# Nanobody variants against an Immunity protein 35 domain

The target is an Immunity protein 35 domain-containing protein from Chitinophagaceae.

Target sequence: MLNFEQAKVIALSKLKEIENEAKIRLAFFENDTLSFDYGWVFFYQSEEFVKTGDTQNMIGGNAPILIDKYDGNIYLTGTRKDIKEYVKIYSEFKKTWLS

Starting nanobody, numbered sequentially along the chain: QVQLVESGGGLVQAGGSLRLSCTASGRTSDILVMAWFRQAPGKERDRVSAISVIVGAKWYHDSVKGRFTISRDNAKNTVYLQMNSLKPEDTAVYYCAAGLQIPGKSEEYMDYWGQGTQVTVSS

A model of the two together, with the target as the first chain:
């Protein structure tokens, strides 16, 4: 089972992959990480938006990164639903199919 | 209403590979899970693999783990089952199913079913 620091390392590695594909510097909202029964959700945006709040730097398609603390798997959620809905859907799938 | 169409079945020698496809059409935005089931002659329909189409989490029955891979192409509303290292005991009709909820692993909780595609693995 991962602790938070281990999960953050995995999430940062994934963020780097997204950053490289998008050609845009990205950063987590460190204070907004969501904890739940099966892991954590990391929220990100362009680095400039995170630093400055300038809405001109906001990007779309920035699906929060879900890390499962039991198996270390990485999931991109989405931006079309409330994050709590994605967490509920994942948790139900984990309990039903993956347990 | 959702319609599911499977393709990619056929006859293959043991050790071979096949890739099944399942394309969803209709009101696909409400689908939460897509799964593959199979039914061998004289047996009950059994679970093979499932994917949460919203989050991408994947499940495999132990009998296929390491040999089969489930995946999804979001742009095509299509789920694939890549079947490698096939064995005669994999011979079955394979069914694609979709659920509007994730209540459990039972086929009774799947809301839509395809007509099935035959996979035959010869020794």
């Amino acid at each position: 089972m991962l602790n938070f620091e281990q999960a953050k390392v995995i999430a940062l590695s994934k963020l780097k992959e997204i950053e490289n594909e998008a050609k845009i510097r990205l950063a987590f909202f460190e204070n907004d990480t969501l904890s739940f029964d099966y892991g954590w959700v990391f929220f990100y945006q362009s680095e400039e938006f995170v630093k400055t709040g300038d809405t001109q730097n906001m990007i779309g398609g920035n699906a929060p990164i879900l890390i499962d603390k039991y198996d270390g798997n990485i999931y991109l959620t989405g931006t079309r639903k409330d994050i709590k809905e994605y967490v509920k859907i994942y948790s139900e799938f984990k309990k039903t199919w993956l347990s | 209403q959702v319609q599911l169409v499977e393709s990619g079945g056929g006859l293959v020698q043991a050790g071979g590979s096949l890739r099944l496809s399942c394309t969803a059409s209709g009101r696909t935005s409400d689908i939460l899970v897509m799964a593959w089931f199979r039914q061998a002659p004289g047996k009950e329909r059994d679970r093979v693999s499932a994917i949460s189409v919203i989050v991408g989490a994947k499940w495999y029955h132990d009998s296929v783990k390491g040999r089969f891979t489930i995946s999804r192409d979001n742009a095509k509303n299509t789920v694939y089952l890549q079947m490698n290292s096939l064995k005669p005991e994999d011979t079955a009709v394979y069914y694609c199913a979709a659920g509007l909820q994730i209540p459990g692993k039972s086929e009774e909780y799947m809301d839509y079913w395809g007509q099935g595609t035959q996979v035959t693995v010869s020794s």

All structures and binding effects described here are computed predictions, and nothing has been measured.

## The CDR3 loop

What's the verdict on Lys105Tyr in the nanobody's CDR3?

Result: Unfavourable, with much weaker predicted binding. In the starting design, Lys105 has no stable contact with the target, yet with tyrosine there the complex cannot be modelled with confidence. No lost contact explains this, though a rigid aromatic ring may fit the loop less well than a flexible lysine. The starting design remains the parent, the best design so far and the one each new mutation is made on.

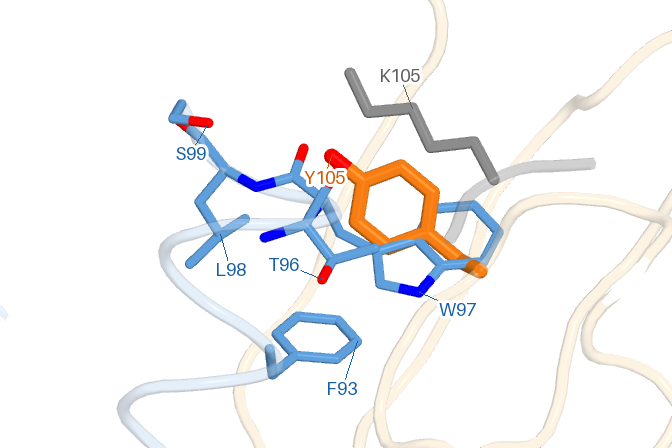
Lys105Tyr laid onto the parent's pose near target Phe93, Thr96, Trp97 and Leu98, with the old side chain in gray, the new one in orange and target residues in blue. Each close-up shows one of several predicted models, with close polar atoms joined by dashes; the discussion ignores those that don't recur across predictions.

Say whether Met110Phe, further along CDR3, raises binding.

Result: It does, according to the prediction. Met110 only grazes the target's Trp97, whereas Phe110 packs against it. A flat phenyl ring is a natural partner for tryptophan's indole, and the fuller nonpolar contact probably accounts for the gain. This variant becomes the parent.

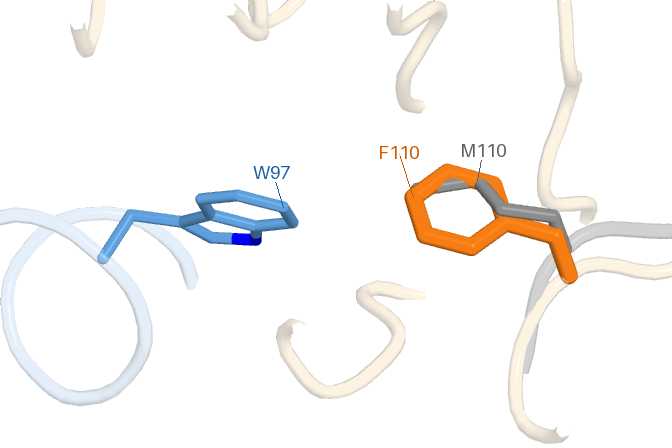
Met110Phe beside target Trp97.

## CDR2 and the target's helical face

Does Ile54Leu in CDR2 help or hurt?

Result: Neither, as predicted binding stays about the same. The nanobody's Ile54 lies against target Lys81, Tyr86 and Ile89, and leucine reaches the same residues. The two side chains are equal in size and differ in where they branch, a detail this patch seems to tolerate. The parent keeps Ile54.

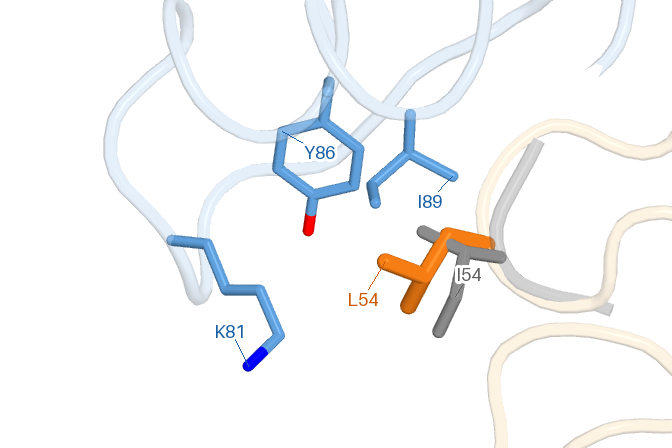
Ile54Leu with target Lys81, Tyr86 and Ile89.

Does Ala50Glu in CDR2 leave the nanobody's affinity intact?

Result: No, predicted affinity drops sharply. The small methyl group of Ala50 sits against target Phe93 and Trp97, and the glutamate variant has no reliable binding arrangement. Glutamate brings both extra bulk and a charge that is costly to bury beside aromatic rings, and this variant cannot separate the two effects. Ala50 stays.

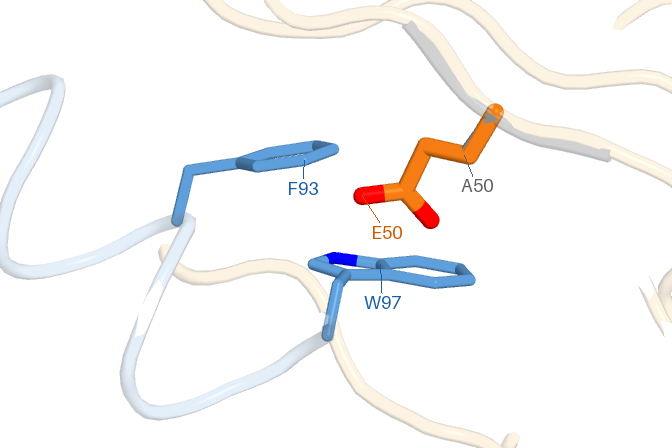
Ala50Glu laid onto the parent's pose, next to target Phe93 and Trp97.

## CDR3 position 105

What's the verdict on Lys105Gly?

Result: Unfavourable, with weaker predicted binding. In the current parent, which carries Phe110, the nanobody's Lys105 packs against target Trp97. Glycine only brushes Thr96 and Trp97. Lysine's long hydrocarbon stem can lie along an aromatic ring, so removing it plausibly costs useful packing, and glycine may also loosen the loop. The mutation is dropped.

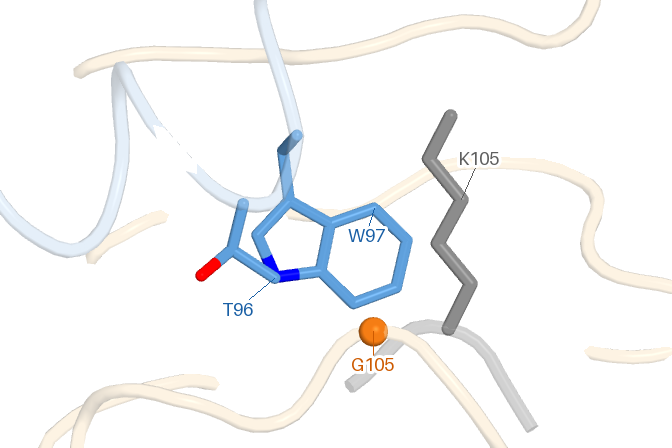
Lys105Gly near target Thr96 and Trp97.

Say whether Lys105Tyr raises binding when Phe110 is present.

Result: It doesn't; it lowers predicted binding greatly. The parent's Lys105 rests on target Trp97, while the tyrosine variant again cannot be placed on the target with confidence. Since tyrosine fares badly with either methionine or phenylalanine at 110, the difficulty seems to lie with position 105 itself. The parent is unchanged.

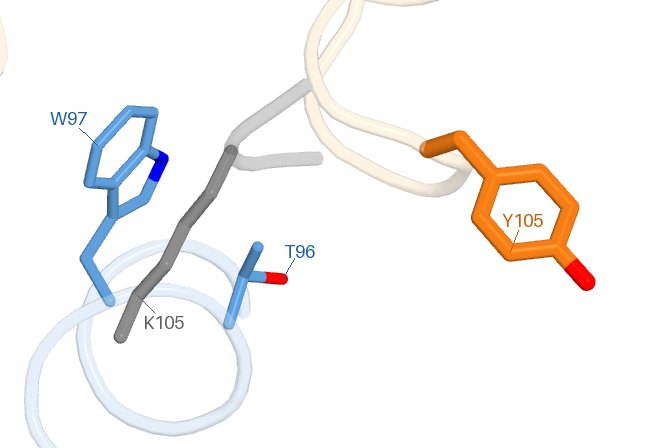
Lys105Tyr laid onto the parent's pose, near target Thr96 and Trp97.

## CDR2 around the aromatic patch

Does Ile51Arg in CDR2 help or hurt?

Result: Hurts, in the prediction. Isoleucine and arginine alike make only glancing contact with target Phe93, so the contacts do not explain the loss. In nanobodies this isoleucine commonly points into the domain and supports CDR2, a role that a long, charged side chain would fill poorly. Ile51 is retained.

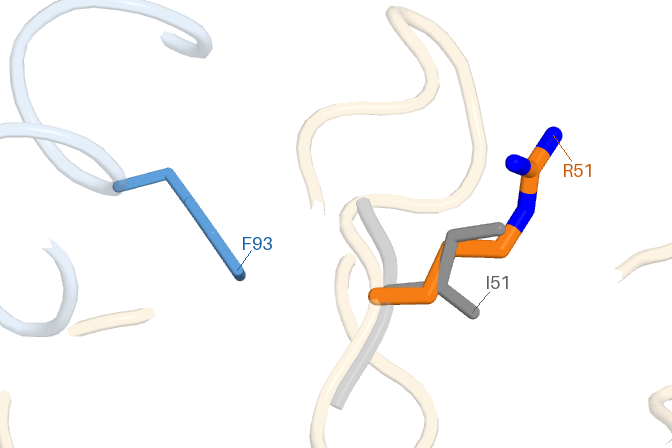
Ile51Arg near target Phe93.

Does Ala50Phe leave the nanobody's affinity intact?

Result: No, computed affinity falls steeply. Where Ala50 fits against target Phe93 and Trp97, phenylalanine leaves the complex without a dependable model. Phenylalanine is nonpolar and uncharged, yet it does as badly as glutamate, which suggests that size is the shared problem. The target's rings probably approach too closely to admit a large side chain, and the parent keeps alanine.

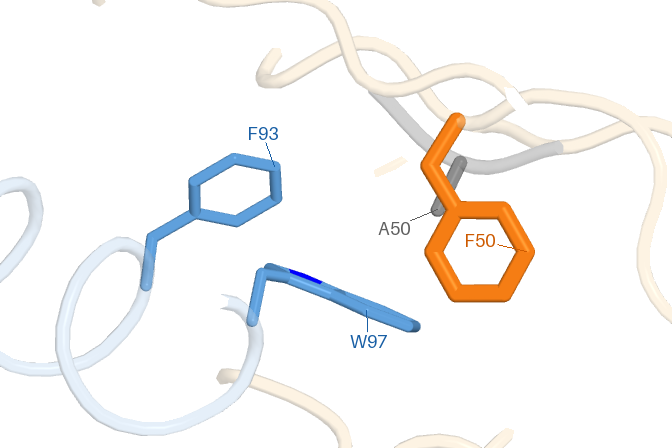
Ala50Phe with target Phe93 and Trp97.

What's the verdict on Ile51His?

Result: Unfavourable, with binding predicted to weaken. Histidine, like isoleucine, scarcely reaches target Phe93, but nearby the nanobody's Ile54 loses its packing against target Ile89. This change at a distance fits the idea that residue 51 helps position the rest of CDR2. The mutation is not carried forward.

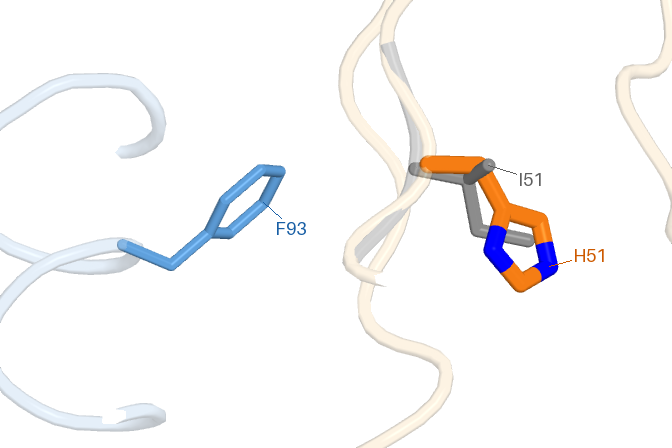
Ile51His near target Phe93.

Say whether Val55Asp in CDR2 raises binding.

Result: It doesn't; predicted binding is far lower. The nanobody's Val55 nestles against target Tyr75 and Tyr90, and with aspartate no trustworthy complex emerges. A carboxylate needs water or polar partners, so it is probably a poor substitute for valine's methyl groups against these rings. Val55 stays.

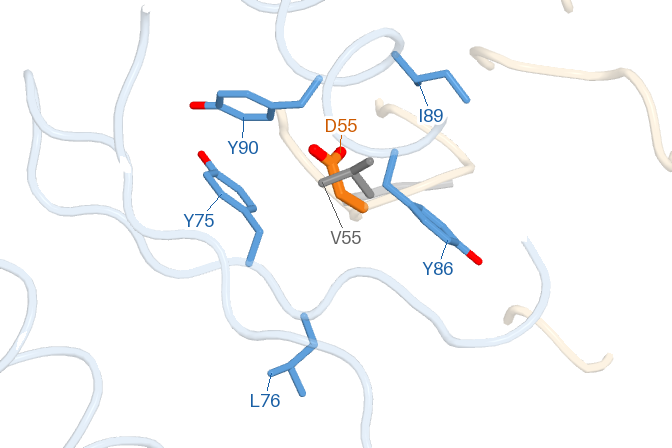
Val55Asp laid onto the parent's pose, among target Tyr75, Leu76, Tyr86, Ile89 and Tyr90.

## The middle of CDR3

Does Ile102Leu in CDR3 help or hurt?

Result: Hurts, with weaker binding expected. The nanobody's Ile102 packs against target Glu92 and Phe93, whereas leucine loses Phe93 and only skims Glu92. Its neighbour Pro103 gains a backbone hydrogen bond to target Thr96, which apparently does not compensate. The same swap is neutral at position 54, but here isoleucine's branching close to the backbone seems to matter. The parent keeps Ile102.

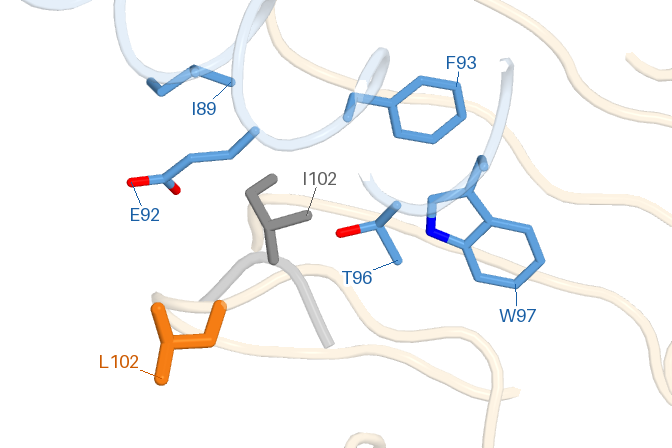
Ile102Leu with target Ile89, Glu92, Phe93, Thr96 and Trp97.

Does Pro103Glu in CDR3 leave the nanobody's affinity intact?

Result: No, predicted affinity actually increases. The parent's Pro103 makes a backbone hydrogen bond to target Trp97, while Glu103 lacks that bond and touches Thr96 only lightly, so the residue's own contacts do not explain the gain. One possibility is that removing proline's ring frees the loop to settle better, with the glutamate left comfortably in water. This variant, carrying Pro103Glu/Met110Phe, becomes the parent.

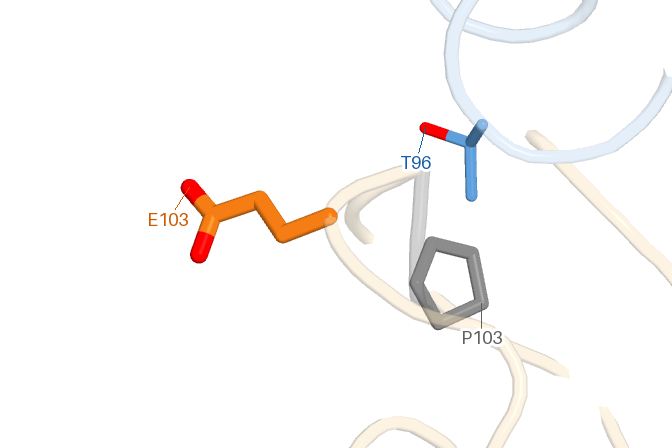
Pro103Glu near target Thr96, with the earlier nanobody laid onto the variant's pose.

What's the verdict on Lys105Trp?

Result: Unfavourable, and the predicted loss is large. In this parent, Lys105 packs against target Thr96 and Trp97. Tryptophan keeps only the Trp97 contact, and over in CDR2, Ile54 comes away from target Lys81, hinting that the whole nanobody shifts. Together with tyrosine and glycine, this suggests that position 105 suits a long, slender side chain better than a bulky ring or none at all. Lys105 stays.

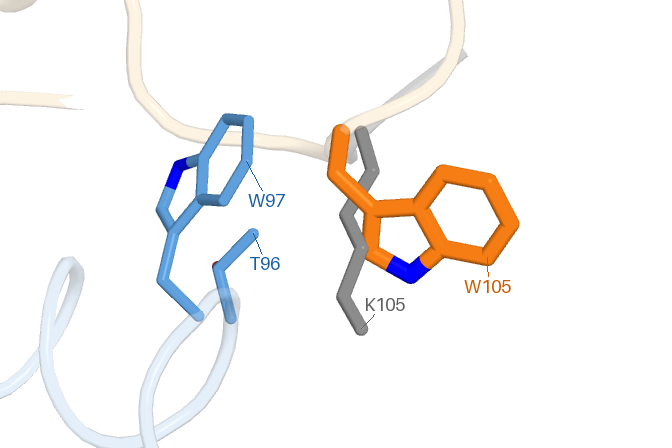
Lys105Trp beside target Thr96 and Trp97.

## CDR2 from its base to its tip

Say whether Ala57Met in CDR2 raises binding.

Result: It doesn't; it lowers computed binding markedly. The nanobody's Ala57 sits against target Tyr75, Tyr90 and Phe93. Methionine keeps these contacts and extends to Lys94 and Leu98, but Ile102 in CDR3 loses a backbone hydrogen bond to target Thr96. The longer side chain may wedge the surfaces apart, so touching more residues need not mean a better fit. Ala57 is retained.

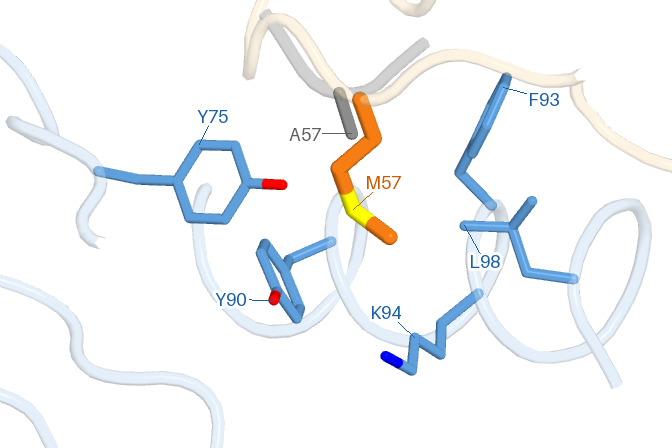
Ala57Met with target Tyr75, Tyr90, Phe93, Lys94 and Leu98.

Does Ile54Val help or hurt?

Result: Neither, with little change in predicted binding. Valine is a carbon smaller than isoleucine but still packs against target Lys81, Tyr86 and Ile89. With leucine also neutral, this site appears to accept branched nonpolar side chains of somewhat different sizes and shapes. The parent still keeps Ile54.

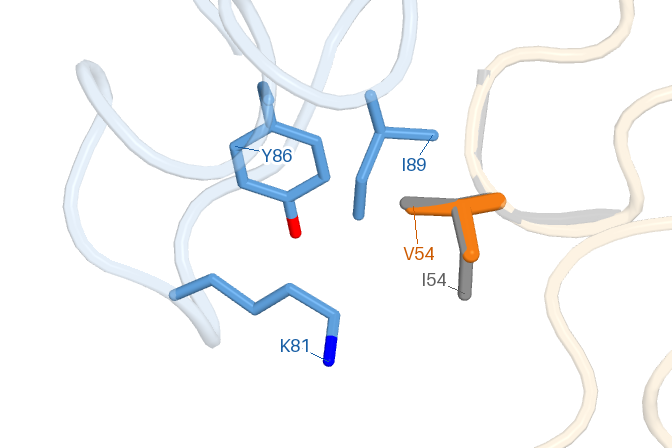
Ile54Val with target Lys81, Tyr86 and Ile89.

Does Val55Thr leave the nanobody's affinity intact?

Result: No, modelled affinity drops a long way. Val55 packs against target Tyr75 and Tyr90, and the threonine variant finds no convincing position on the target. Threonine has nearly valine's shape, with a hydroxyl in place of one methyl group. The site therefore seems to need a fully nonpolar surface, and avoiding charge is not enough. The parent is unchanged.

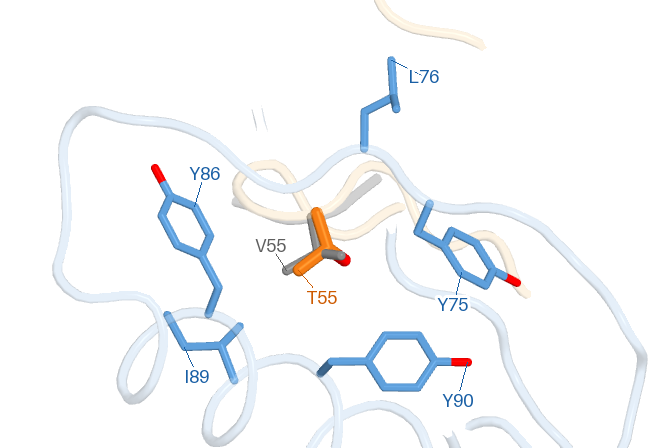
Val55Thr laid onto the parent's pose, among target Tyr75, Leu76, Tyr86, Ile89 and Tyr90.

What's the verdict on Ile51Gly?

Result: Unfavourable, with far weaker predicted binding. The faint contact with target Phe93 persists, but Ile54 loses its packing on target Lys81, and Ile102 loses its packing on target Thr96. Effects in both loops suggest that removing the side chain deprives the binding surface of support. That reading also fits arginine and histidine, which supply bulk with less suitable chemistry and cost less. Ile51 stays.

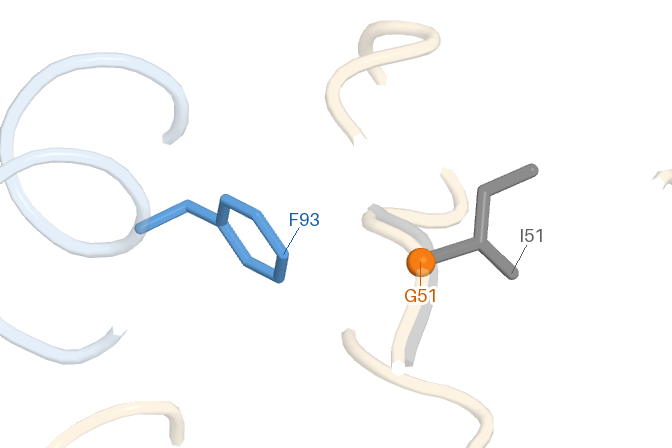
Ile51Gly near target Phe93.

Say whether Val55Ala raises binding.

Result: It doesn't; it lowers predicted binding severely. Alanine lacks the branches with which Val55 meets target Tyr75 and Tyr90, and the modelled complex again becomes uncertain. Aspartate and threonine add polarity, while alanine removes volume, so the position probably needs both valine's bulk and its nonpolar character. The mutation is dropped.

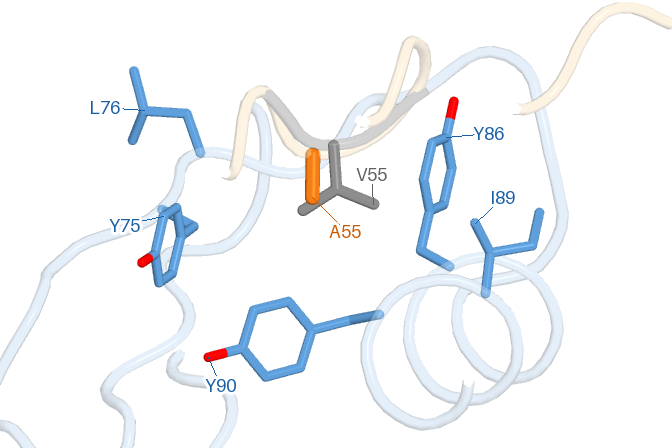
Val55Ala laid onto the parent's pose, among target Tyr75, Leu76, Tyr86, Ile89 and Tyr90.

## The whole interface

The best design overall is Pro103Glu/Met110Phe. It is predicted to bind far better than the starting nanobody, although confidence in its modelled interface is only moderate.

Final sequence: QVQLVESGGGLVQAGGSLRLSCTASGRTSDILVMAWFRQAPGKERDRVSAISVIVGAKWYHDSVKGRFTISRDNAKNTVYLQMNSLKPEDTAVYYCAAGLQIEGKSEEYFDYWGQGTQVTVSS

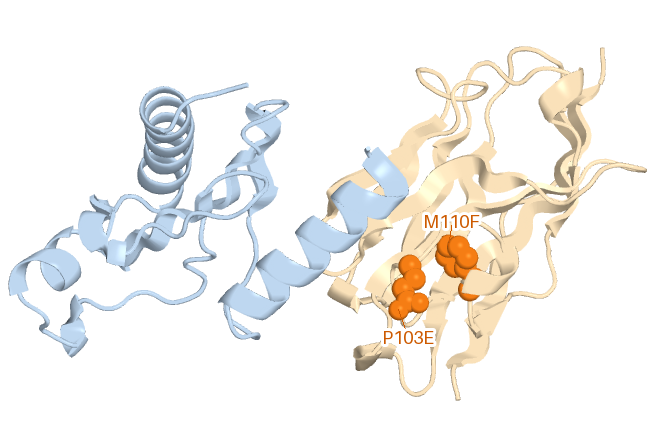
The whole final complex, with the target in pale blue, the nanobody in pale orange and the side chains of Glu103 and Phe110 as orange spheres.

The predictions favour a close, largely nonpolar fit to the target's helical face around Phe93 and Trp97, extending to Tyr75 and Tyr90. Target Trp97 is surrounded by the nanobody's Arg47, Ala50, Trp59, Lys105 and Phe110, while Phe93 meets Ala50, Ser52, Ala57 and Ile102. Nanobody Leu32 also packs on target Ile89, and Trp59 on Leu98, but positions 32, 47, 52 and 59 are untested.

In CDR2, the predictions favour small alanines at 50 and 57, valine at 55 against the target's tyrosines, and isoleucine at 51, probably as internal support. Position 54 accepts isoleucine, leucine or valine. In CDR3, they favour isoleucine at 102, glutamate over proline at 103, a slender lysine at 105 and an aromatic ring at 110 against target Trp97. They argue against added bulk at 50 or 57, polar or smaller residues at 51 or 55, leucine at 102, and aromatic rings or glycine at 105.